The starting design was an antibody Fv, modelled with both variable domains against the lichenan-specific phosphotransferase enzyme IIB component from Bacillota. Every structure and binding effect described here was computed, and none was measured.

Starting design: VH: QVQLQESGPGLVKPSETLSLTCTVSGFSISDSDLHWVRQAPGKGLEWLGVIVYGKFRSYNTPFTSRLTISVDTSKNQFSLKLSSVTAADTAVYYCARDDDDGDDHWGQGTLVTVSS VL: EIVLTQSPDFQSVTPKEKVTITCRASQSYTGYLHWYQQKPDQSPKLLIKHNKILESGIPSRFSGSGSGTDFTLTINSLEAEDAATYYCQQNRGGQITFGQGTKLEIK

Target: MKIVLCCAGGFSTTMLMDSMKNTIKKSEKLKEKDFKFIAIPVDILESEVEGCDAVVVGPQIAHKLDYIKSIIDPHEIPYVVVDKETYGKMDGATVLKKVLIECKKADMKKIK

Co-folded model of the target and the binder:
């Protein structure tokens, strides 16, 4: 599963990514080998859509959501917009949970 | 206009606490990633730490026992405290904002000298 | 901790020459590598973000390349105002490190 984190270009996105990875490390159900994370500036999102299973949108670029959707919606890629409180806590567990829920919803739609 | 300005004492005695304030304008401190970086005279840049959206703090590992970053959102300020200073802490101290809108913003820097 | 080692530490350069500065990471990583310019008595200035993305307002003579452990800053036709110290910077694991710097002086 390839998860792309879109950031402001800032330092904190890699910290959120690491918090998500640590959640997987501590999980009894999830395995690190099943996940691939990449943190990128939104400017290069189009080059990373191939094989992308989900996009995480940082609050700094939430105002660019329509642009992000123009890139990911044609590929049916689910996304999560991280709220400021979750981001300010670096709460990777909450973000990962939301990502997995959105991926499951997207898979259910494809079956129908 | 985004602006950052460092302020505080230029001289600190050994073993005391270095205390600096960064006053910001043109943006909310609660919506930003804000950093402290220092540069000893004639040396390279050294990252000290960050505060994320006024909440999450991450410090450079050697500084975790001495460094505190705090915010005052009502004054649009964030602050650095470095305890138990020595001559090795003499540096120009910068505050900086990490911003997606294509601008990386740094204060002018302030020299802090640690001397008896 | 990722250590960034720049090369060279110092270079005396002639205007209009092509200048290449390298930055080597001690480990491969997937985070950002940035390039900063610092002129004497000035704050650092971001030139290039994420290995190769040129910051707004930066002249096109600057370019960045590389991946994994090896990264390069290139100045294709040096101008006199490019005399400065250049730093690479990485962000991984909630830690930020800078390279030791490369100083360019005009011959």
């Amino acid at each position: 599963m390839k998860i792309v984190l879109c950031c402001a270009g800032g330092f904190s996105t890699t910290m959120l990514m690491d918090s998500m990875k640590n959640t997987i490390k501590k999980s009894e159900k999830l395995k690190e080998k099943d996940f691939k994370f990449i943190a990128i500036p939104v400017d290069i999102l189009e080059s990373e859509v191939e094989g992308c299973d989900a996009v995480v949108v940082g609050p700094q670029i939430a105002h660019k959501l329509d642009y992000i959707k123009s890139i990911i919606d044609p590929h049916e890629i689910p996304y999560v917009v991280v709220d400021k409180e979750t981001y300010g806590k670096m709460d990777g567990a909450t973000v990962l949970k939301k990502v997995l829920i959105e991926c499951k919803k997207a898979d259910m739609k494809k079956i129908k | 206009q985004v602006q950052l300005q460092e302020s505080g004492p230029g001289l600190v005695k050994p073993s005391e606490t270095l205390s600096l304030t960064c006053t910001v304008s043109g943006f909310s401190i609660s919506d930003s990633d804000l950093h402290w970086v220092r540069q000893a005279p004639g040396k390279g840049l050294e990252w000290l730490g960050v505060i994320v959206y006024g909440k999450f703090r991450s410090y450079n590992t050697p500084f975790t026992s001495r460094l505190t970053i705090s915010v005052d959102t009502s004054k649009n300020q964030f602050s650095l405290k470095l305890s138990s200073v020595t001559a090795a802490d003499t540096a120009v101290y910068y505050c900086a904002r990490d911003d997606d809108d294509g601008d990386d913003h740094w204060g002018q820097g302030t020299l802090v000298t640690v001397s008896s | 901790e990722i250590v960034l080692t720049q090369s060279p530490d110092f270079q005396s350069v002639t205007p209009k020459e092509k200048v290449t500065i390298t930055c080597r990471a001690s480990q491969s990583y997937t985070g950002y590598l940035h390039w900063y310019q610092q002129k004497p008595d000035q704050s650092p200035k971001l030139l290039i973000k994420h290995n190769k993305i040129l910051e707004s307002g930066i002249p096109s003579r600057f370019s960045g390349s590389g991946s994994g452990t090896d990264f390069t800053l290139t100045i294709n036709s040096l101008e006199a105002e490019d005399a400065a110290t250049y730093y690479c910077q990485q962000n991984r694991g909630g830690q930020i490190t800078f390279g030791q710097g490369t100083k360019l002086e005009i011959k």

Numbering is sequential along each chain and follows no antibody scheme. Binder residues are marked VH or VL, and unmarked residues belong to the target.

At the centre, target Phe11 lay among VH His35, VH Asp98, VL Asn91 and VL Ile96, while VH Asp33 hydrogen-bonded to Ser12. The second VH hypervariable loop, CDR-H2, covered Met15, Tyr87, Gly88 and Met90, and VL loops rested on Ile40, Pro41 and Ile44. Salt bridges joined VH Asp31 to Lys84 and VL Lys49 to Asp43. Each mutant was made from, and compared with, the best design so far, called the incumbent.

The first mutant changed VH tyrosine 53 to phenylalanine and VL tyrosine 32 to phenylalanine. The former had touched Pro59, Gln60, Lys84 and Tyr87; the latter, in CDR-L1, only Ile40. The pair came out ahead in the prediction and was kept. VH Phe53 held the same partners, whereas VL Phe32 added Cys7, Gly9, Gly10, Thr14, Ala39 and Pro41. Shedding a hydroxyl, which is costly to bury, may have let that ring settle deeper, although neither edit was tested alone.

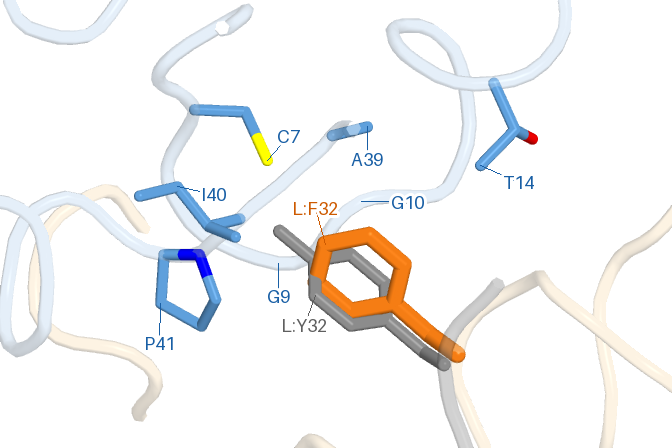
VL tyrosine 32 to phenylalanine, with the old side chain in gray, the new one in orange, and target Cys7, Gly9, Gly10, Thr14, Ala39, Ile40 and Pro41 in blue. Here and below, any dashes link polar atoms that lie close in one sampled model; the text goes by what most predictions agree on, which may be fewer bonds.

Next came VH phenylalanine 56 to leucine, in CDR-H2, where the ring lay against Met15 and Met90 and the backbone hydrogen-bonded to that of Gly88. Predicted binding was essentially unchanged, and the incumbent stayed. Leucine preserved all of these contacts, suggesting that the flexible methionines did not need an aromatic partner.

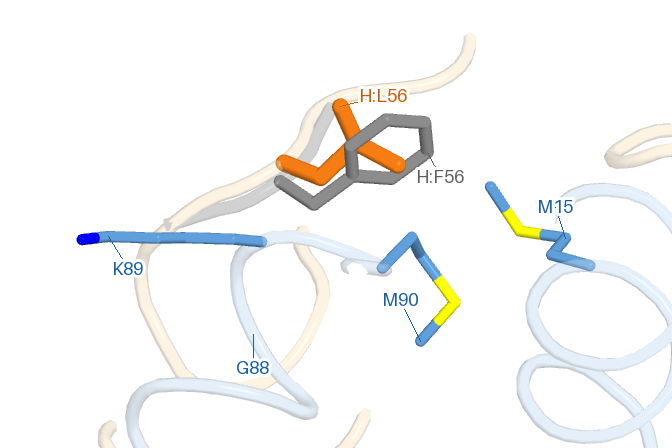
VH phenylalanine 56 to leucine, beside target Met15, Gly88, Lys89 and Met90.

In CDR-L3, VL glycine 94 to asparagine added a side chain where the loop had only grazed Met15. This mutant underperformed badly in silico and was dropped. The asparagine pressed against Met15, while CDR-H2 contacts rearranged: VH Phe56 left Met15 and VH Val52 left Ser12. Crowding, or the loss of glycine's backbone freedom, may have been responsible.

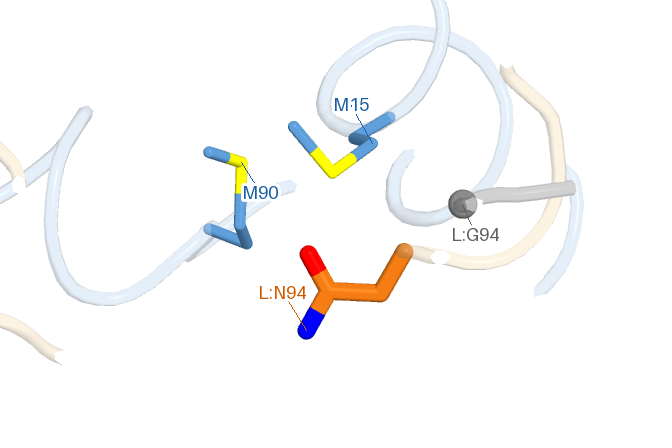
VL glycine 94 to asparagine, near target Met15 and Met90.

VH lysine 55 to asparagine replaced a CDR-H2 residue that touched Gly88 and, in the incumbent, formed a salt bridge with Glu85. Predicted binding was stronger, and the mutant became the incumbent. Asparagine kept the Gly88 contact and gave up the salt bridge, so the contacts do not explain the gain. In general, exposed salt bridges can contribute little, because water already satisfies both charges.

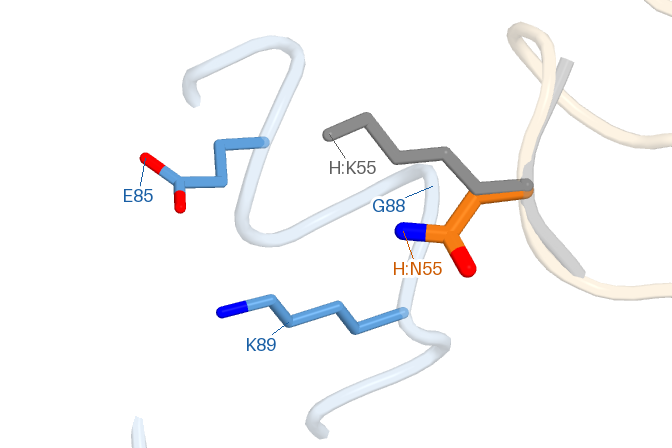
VH lysine 55 to asparagine, with target Glu85, Gly88 and Lys89.

VL glycine 94 to asparagine was then tried on this background, where the glycine brushed Phe11 and Met15. The mutant came out behind in the prediction and was set aside. Asparagine hardly reached Met15 this time, and VL Phe32 lost Thr14. Two setbacks with different contacts pointed toward a preference of the loop itself for glycine.

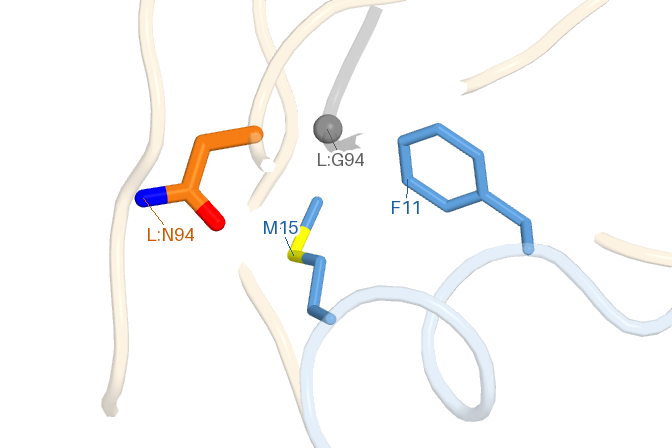
VL glycine 94 to asparagine, near target Phe11 and Met15.

In the same loop, VL asparagine 91 to aspartate altered a residue lying against Phe11. The modelled interface deteriorated, so asparagine stayed. Aspartate still touched Phe11, but VL Phe32 lost Gly10 and Thr14. Since the two side chains are nearly the same shape, the likely cost was placing a negative charge beside a hydrophobic ring.

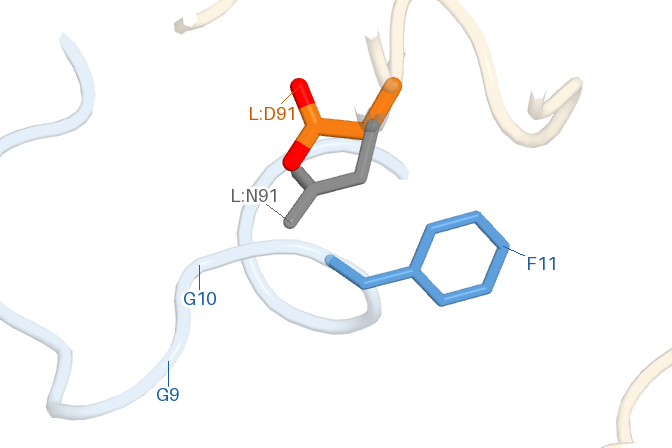
VL asparagine 91 to aspartate, with target Gly9, Gly10 and Phe11.

VH valine 52 to methionine lengthened a CDR-H2 side chain that sat against Ser12 and Tyr87. By the model, this mutant was far less likely to bind, and it was discarded. Methionine kept Ser12 and reached Phe11, Met15 and Met90, but lost Tyr87. Touching more residues need not mean fitting better, and the site probably suited a compact, branched side chain.

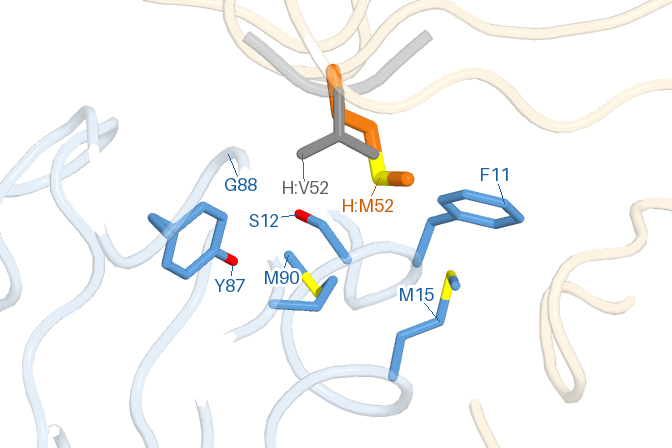
VH valine 52 to methionine, among target Phe11, Ser12, Met15, Tyr87, Gly88 and Met90.

The following mutant combined VH phenylalanine 56 to leucine, VH aspartate 104 to methionine and VL isoleucine 96 to methionine. VH Phe56 had contacted Met15, Gly88 and Met90, VL Ile96 had touched Phe11, and VH Asp104, in CDR-H3, had no lasting partner on the target. The combination outperformed the incumbent in silico, and all three edits were carried forward. VH Leu56 kept Gly88 and Met90, VL Met96 stayed on Phe11, and VH Met104 remained off the interface. Elsewhere, VH Asp100 gained hydrogen bonds to His63 and Lys64, perhaps through a resettling of CDR-H3. The leucine alone had been neutral earlier, but no single edit could be credited.

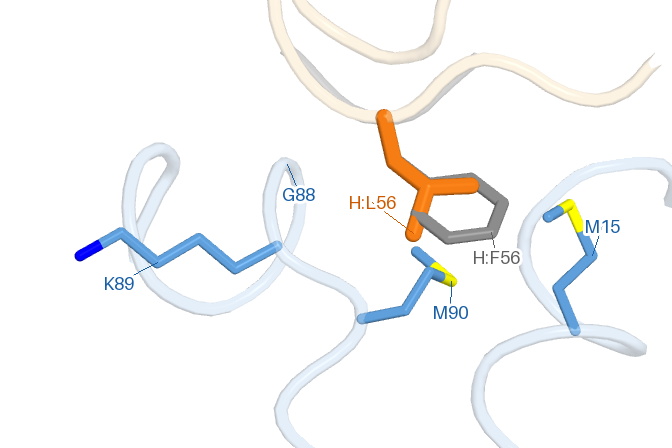
VH phenylalanine 56 to leucine, with target Met15, Gly88, Lys89 and Met90.

VL asparagine 91 to aspartate returned on this incumbent, where the asparagine both touched Phe11 and hydrogen-bonded to the Gly9 backbone. Predicted binding was weaker, and the edit was not kept. The Gly9 bond disappeared, as did those from VH Asp100 to His63 and Lys64. A charged aspartate side chain cannot donate a hydrogen bond, which may have added to the cost of burying it.

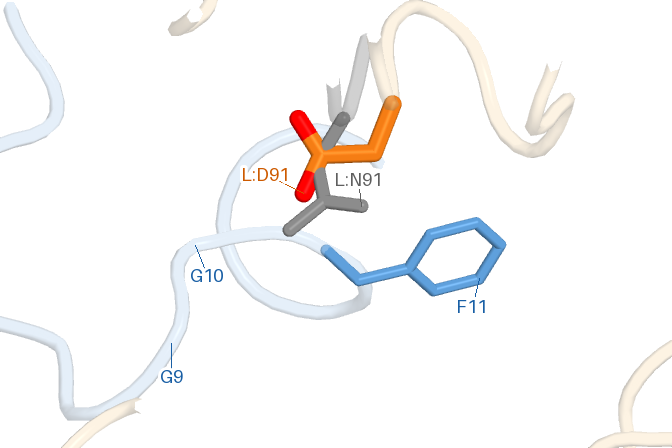
VL asparagine 91 to aspartate, beside target Gly9, Gly10 and Phe11.

VH asparagine 55 to glutamine was paired with VL glycine 31 to serine. The asparagine had rested on Gly88, while the CDR-L1 glycine made no consistent contact. The prediction put this mutant level with the incumbent, which stayed. Glutamine kept Gly88 and serine merely skimmed Ala39, so neither seemed to offer much that was new.

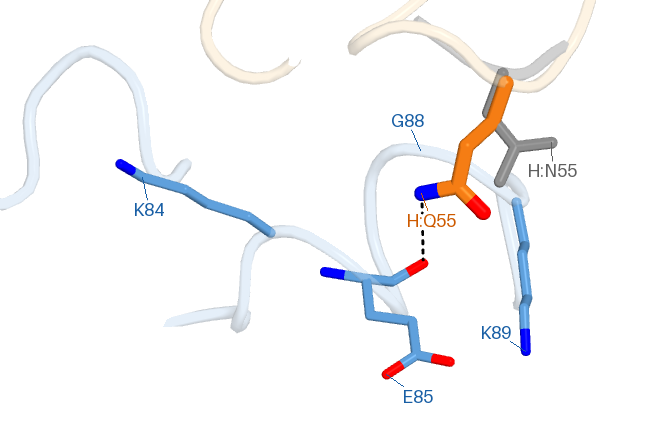
VH asparagine 55 to glutamine, with target Lys84, Glu85, Gly88 and Lys89.

VL glycine 31 to serine was also tried alone, again replacing a residue with no steady partner. It performed about the same in silico and was not adopted. Serine grazed Ala39, while VL Ile53 lost Ile44 and VL Gly93 lost its backbone hydrogen bond to Thr14. The position appeared to be a tolerant one at the rim.

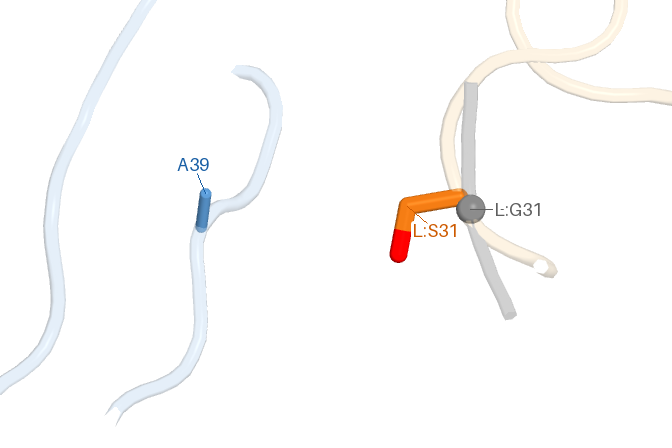
VL glycine 31 to serine, next to target Ala39.

Another mutant joined VH aspartate 98 to glutamate, in CDR-H3, with VL glycine 93 to asparagine, in CDR-L3. The aspartate had only a glancing contact with Phe11, and the glycine backbone bonded to Thr14. By the model, binding was about as likely as before, and neither edit was retained. The longer glutamate hydrogen-bonded to the Gly9 backbone, while VL Asn93 lost Thr14 and brushed Asp18. Gain and loss may have cancelled.

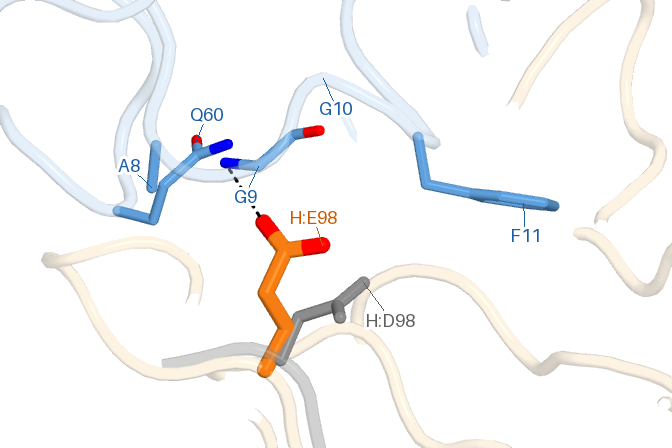
VH aspartate 98 to glutamate, with target Ala8, Gly9, Gly10, Phe11 and Gln60.

VH arginine 57 to threonine (CDR-H2), VL glycine 31 to serine and VL glutamate 55 to valine (CDR-L2) were made together, all at positions without a stable target contact. Predicted binding held steady, leaving the incumbent in place. The threonine and valine stayed clear of the target, and the serine hydrogen-bonded to the Ala39 backbone. As in both earlier mutants with this serine, VL Gly93 lost its bond to Thr14, possibly offsetting any benefit.

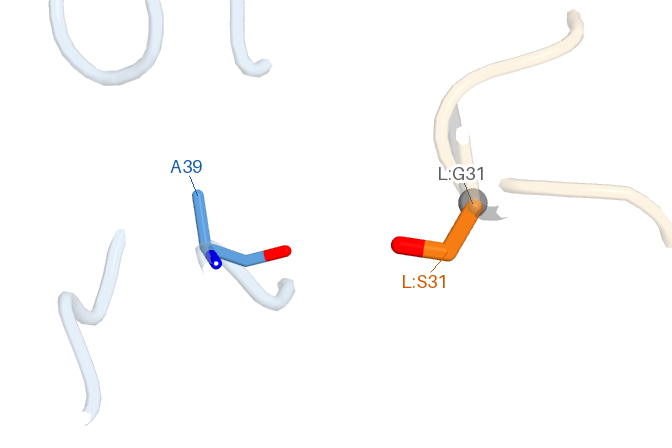
VL glycine 31 to serine, with target Ala39.

VH asparagine 55 to glycine and VH leucine 56 to alanine shortened the CDR-H2 residues resting on Gly88 and Met90. The modelled interface deteriorated sharply, and both edits were dropped. Alanine kept the backbone bond to Gly88 but no longer reached Met90, glycine scarcely met Gly88, and VH Asp100 lost His63. Reduced packing and a floppier loop were both plausible causes, though the two edits could not be separated.

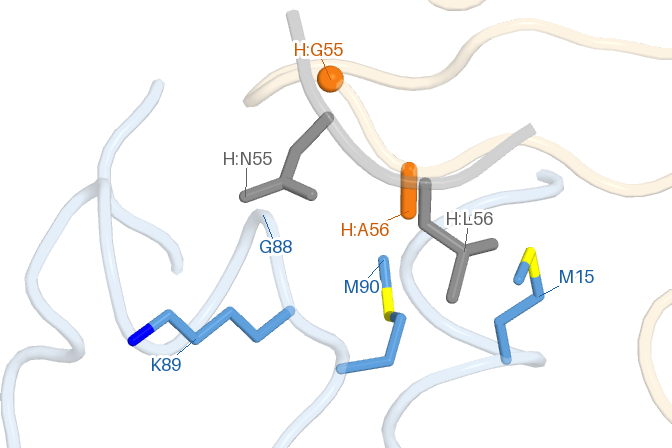
VH leucine 56 to alanine and VH asparagine 55 to glycine, with target Met15, Gly88, Lys89 and Met90.

VH aspartate 33 to glutamate, in CDR-H1, came with VL asparagine 91 to aspartate and VL arginine 92 to tyrosine. VH Asp33 had bonded to Ser12, VL Asn91 had engaged Gly9 and Phe11, and VL Arg92 had lightly touched Thr14. This mutant came out far behind in the prediction and was rejected. Glutamate still bonded to Ser12 and tyrosine still grazed Thr14, but VL Asp91 lacked the Gly9 bond, and VH Asp100 lost its bonds to His63 and Lys64. Given its earlier results, VL Asp91 probably contributed, but the share of the other edits was unknown.

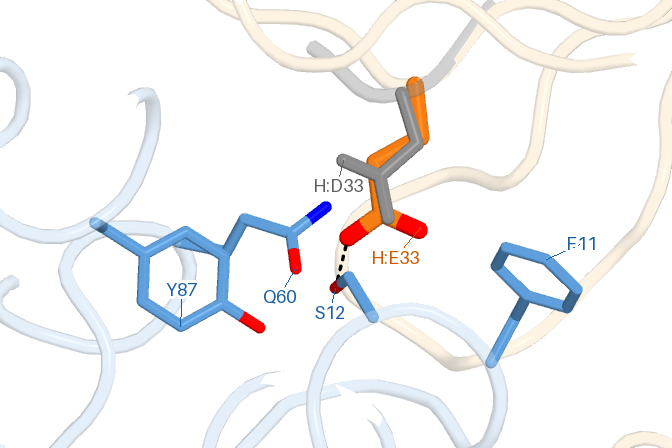
VH aspartate 33 to glutamate, among target Phe11, Ser12, Gln60 and Tyr87.

The best design overall was the eighth mutant, carrying VH Phe53, VH Asn55, VH Leu56, VH Met104, VL Phe32 and VL Met96. It far outperformed the start in silico, although its interface was predicted with only moderate confidence.

Final design: VH: QVQLQESGPGLVKPSETLSLTCTVSGFSISDSDLHWVRQAPGKGLEWLGVIVFGNLRSYNTPFTSRLTISVDTSKNQFSLKLSSVTAADTAVYYCARDDDDGDMHWGQGTLVTVSS VL: EIVLTQSPDFQSVTPKEKVTITCRASQSYTGFLHWYQQKPDQSPKLLIKHNKILESGIPSRFSGSGSGTDFTLTINSLEAEDAATYYCQQNRGGQMTFGQGTKLEIK

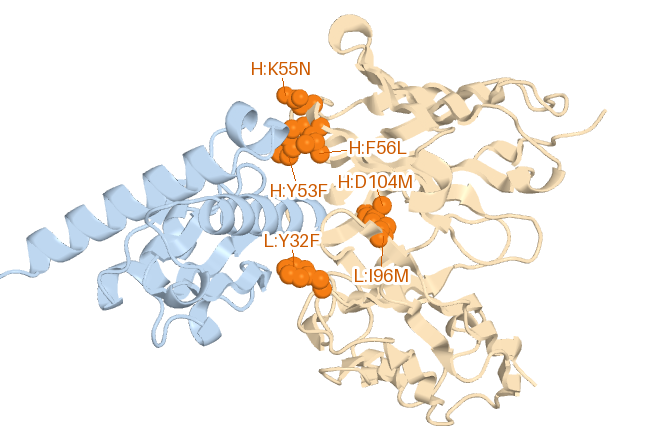
The whole final complex, with the target in pale blue, the binder in pale orange and the side chains that differ from the start as orange spheres.

Against this target, the predictions favor enclosing Phe11 in uncharged side chains, here VH His35, VH Trp47, VH Val50, VL Asn91 and VL Met96. They favor flanking phenylalanines, tested only as a pair: one at VL 32 between Gly9 and Ile40, and one at VH 53 against Pro59 and Tyr87. CDR-H2 does best with a compact valine at VH 52, a neutral amide at VH 55, and leucine or phenylalanine at VH 56 to reach Met90. Polar anchors surround this core, with VH Asp33 on Ser12, VH Asp31 on Lys84, VH Asp100 on His63 and VL Lys49 on Asp43, though none was tested alone. The predictions disfavor aspartate at VL 91, asparagine in place of VL Gly94, methionine at VH 52, and trimming VH 55 and 56 together.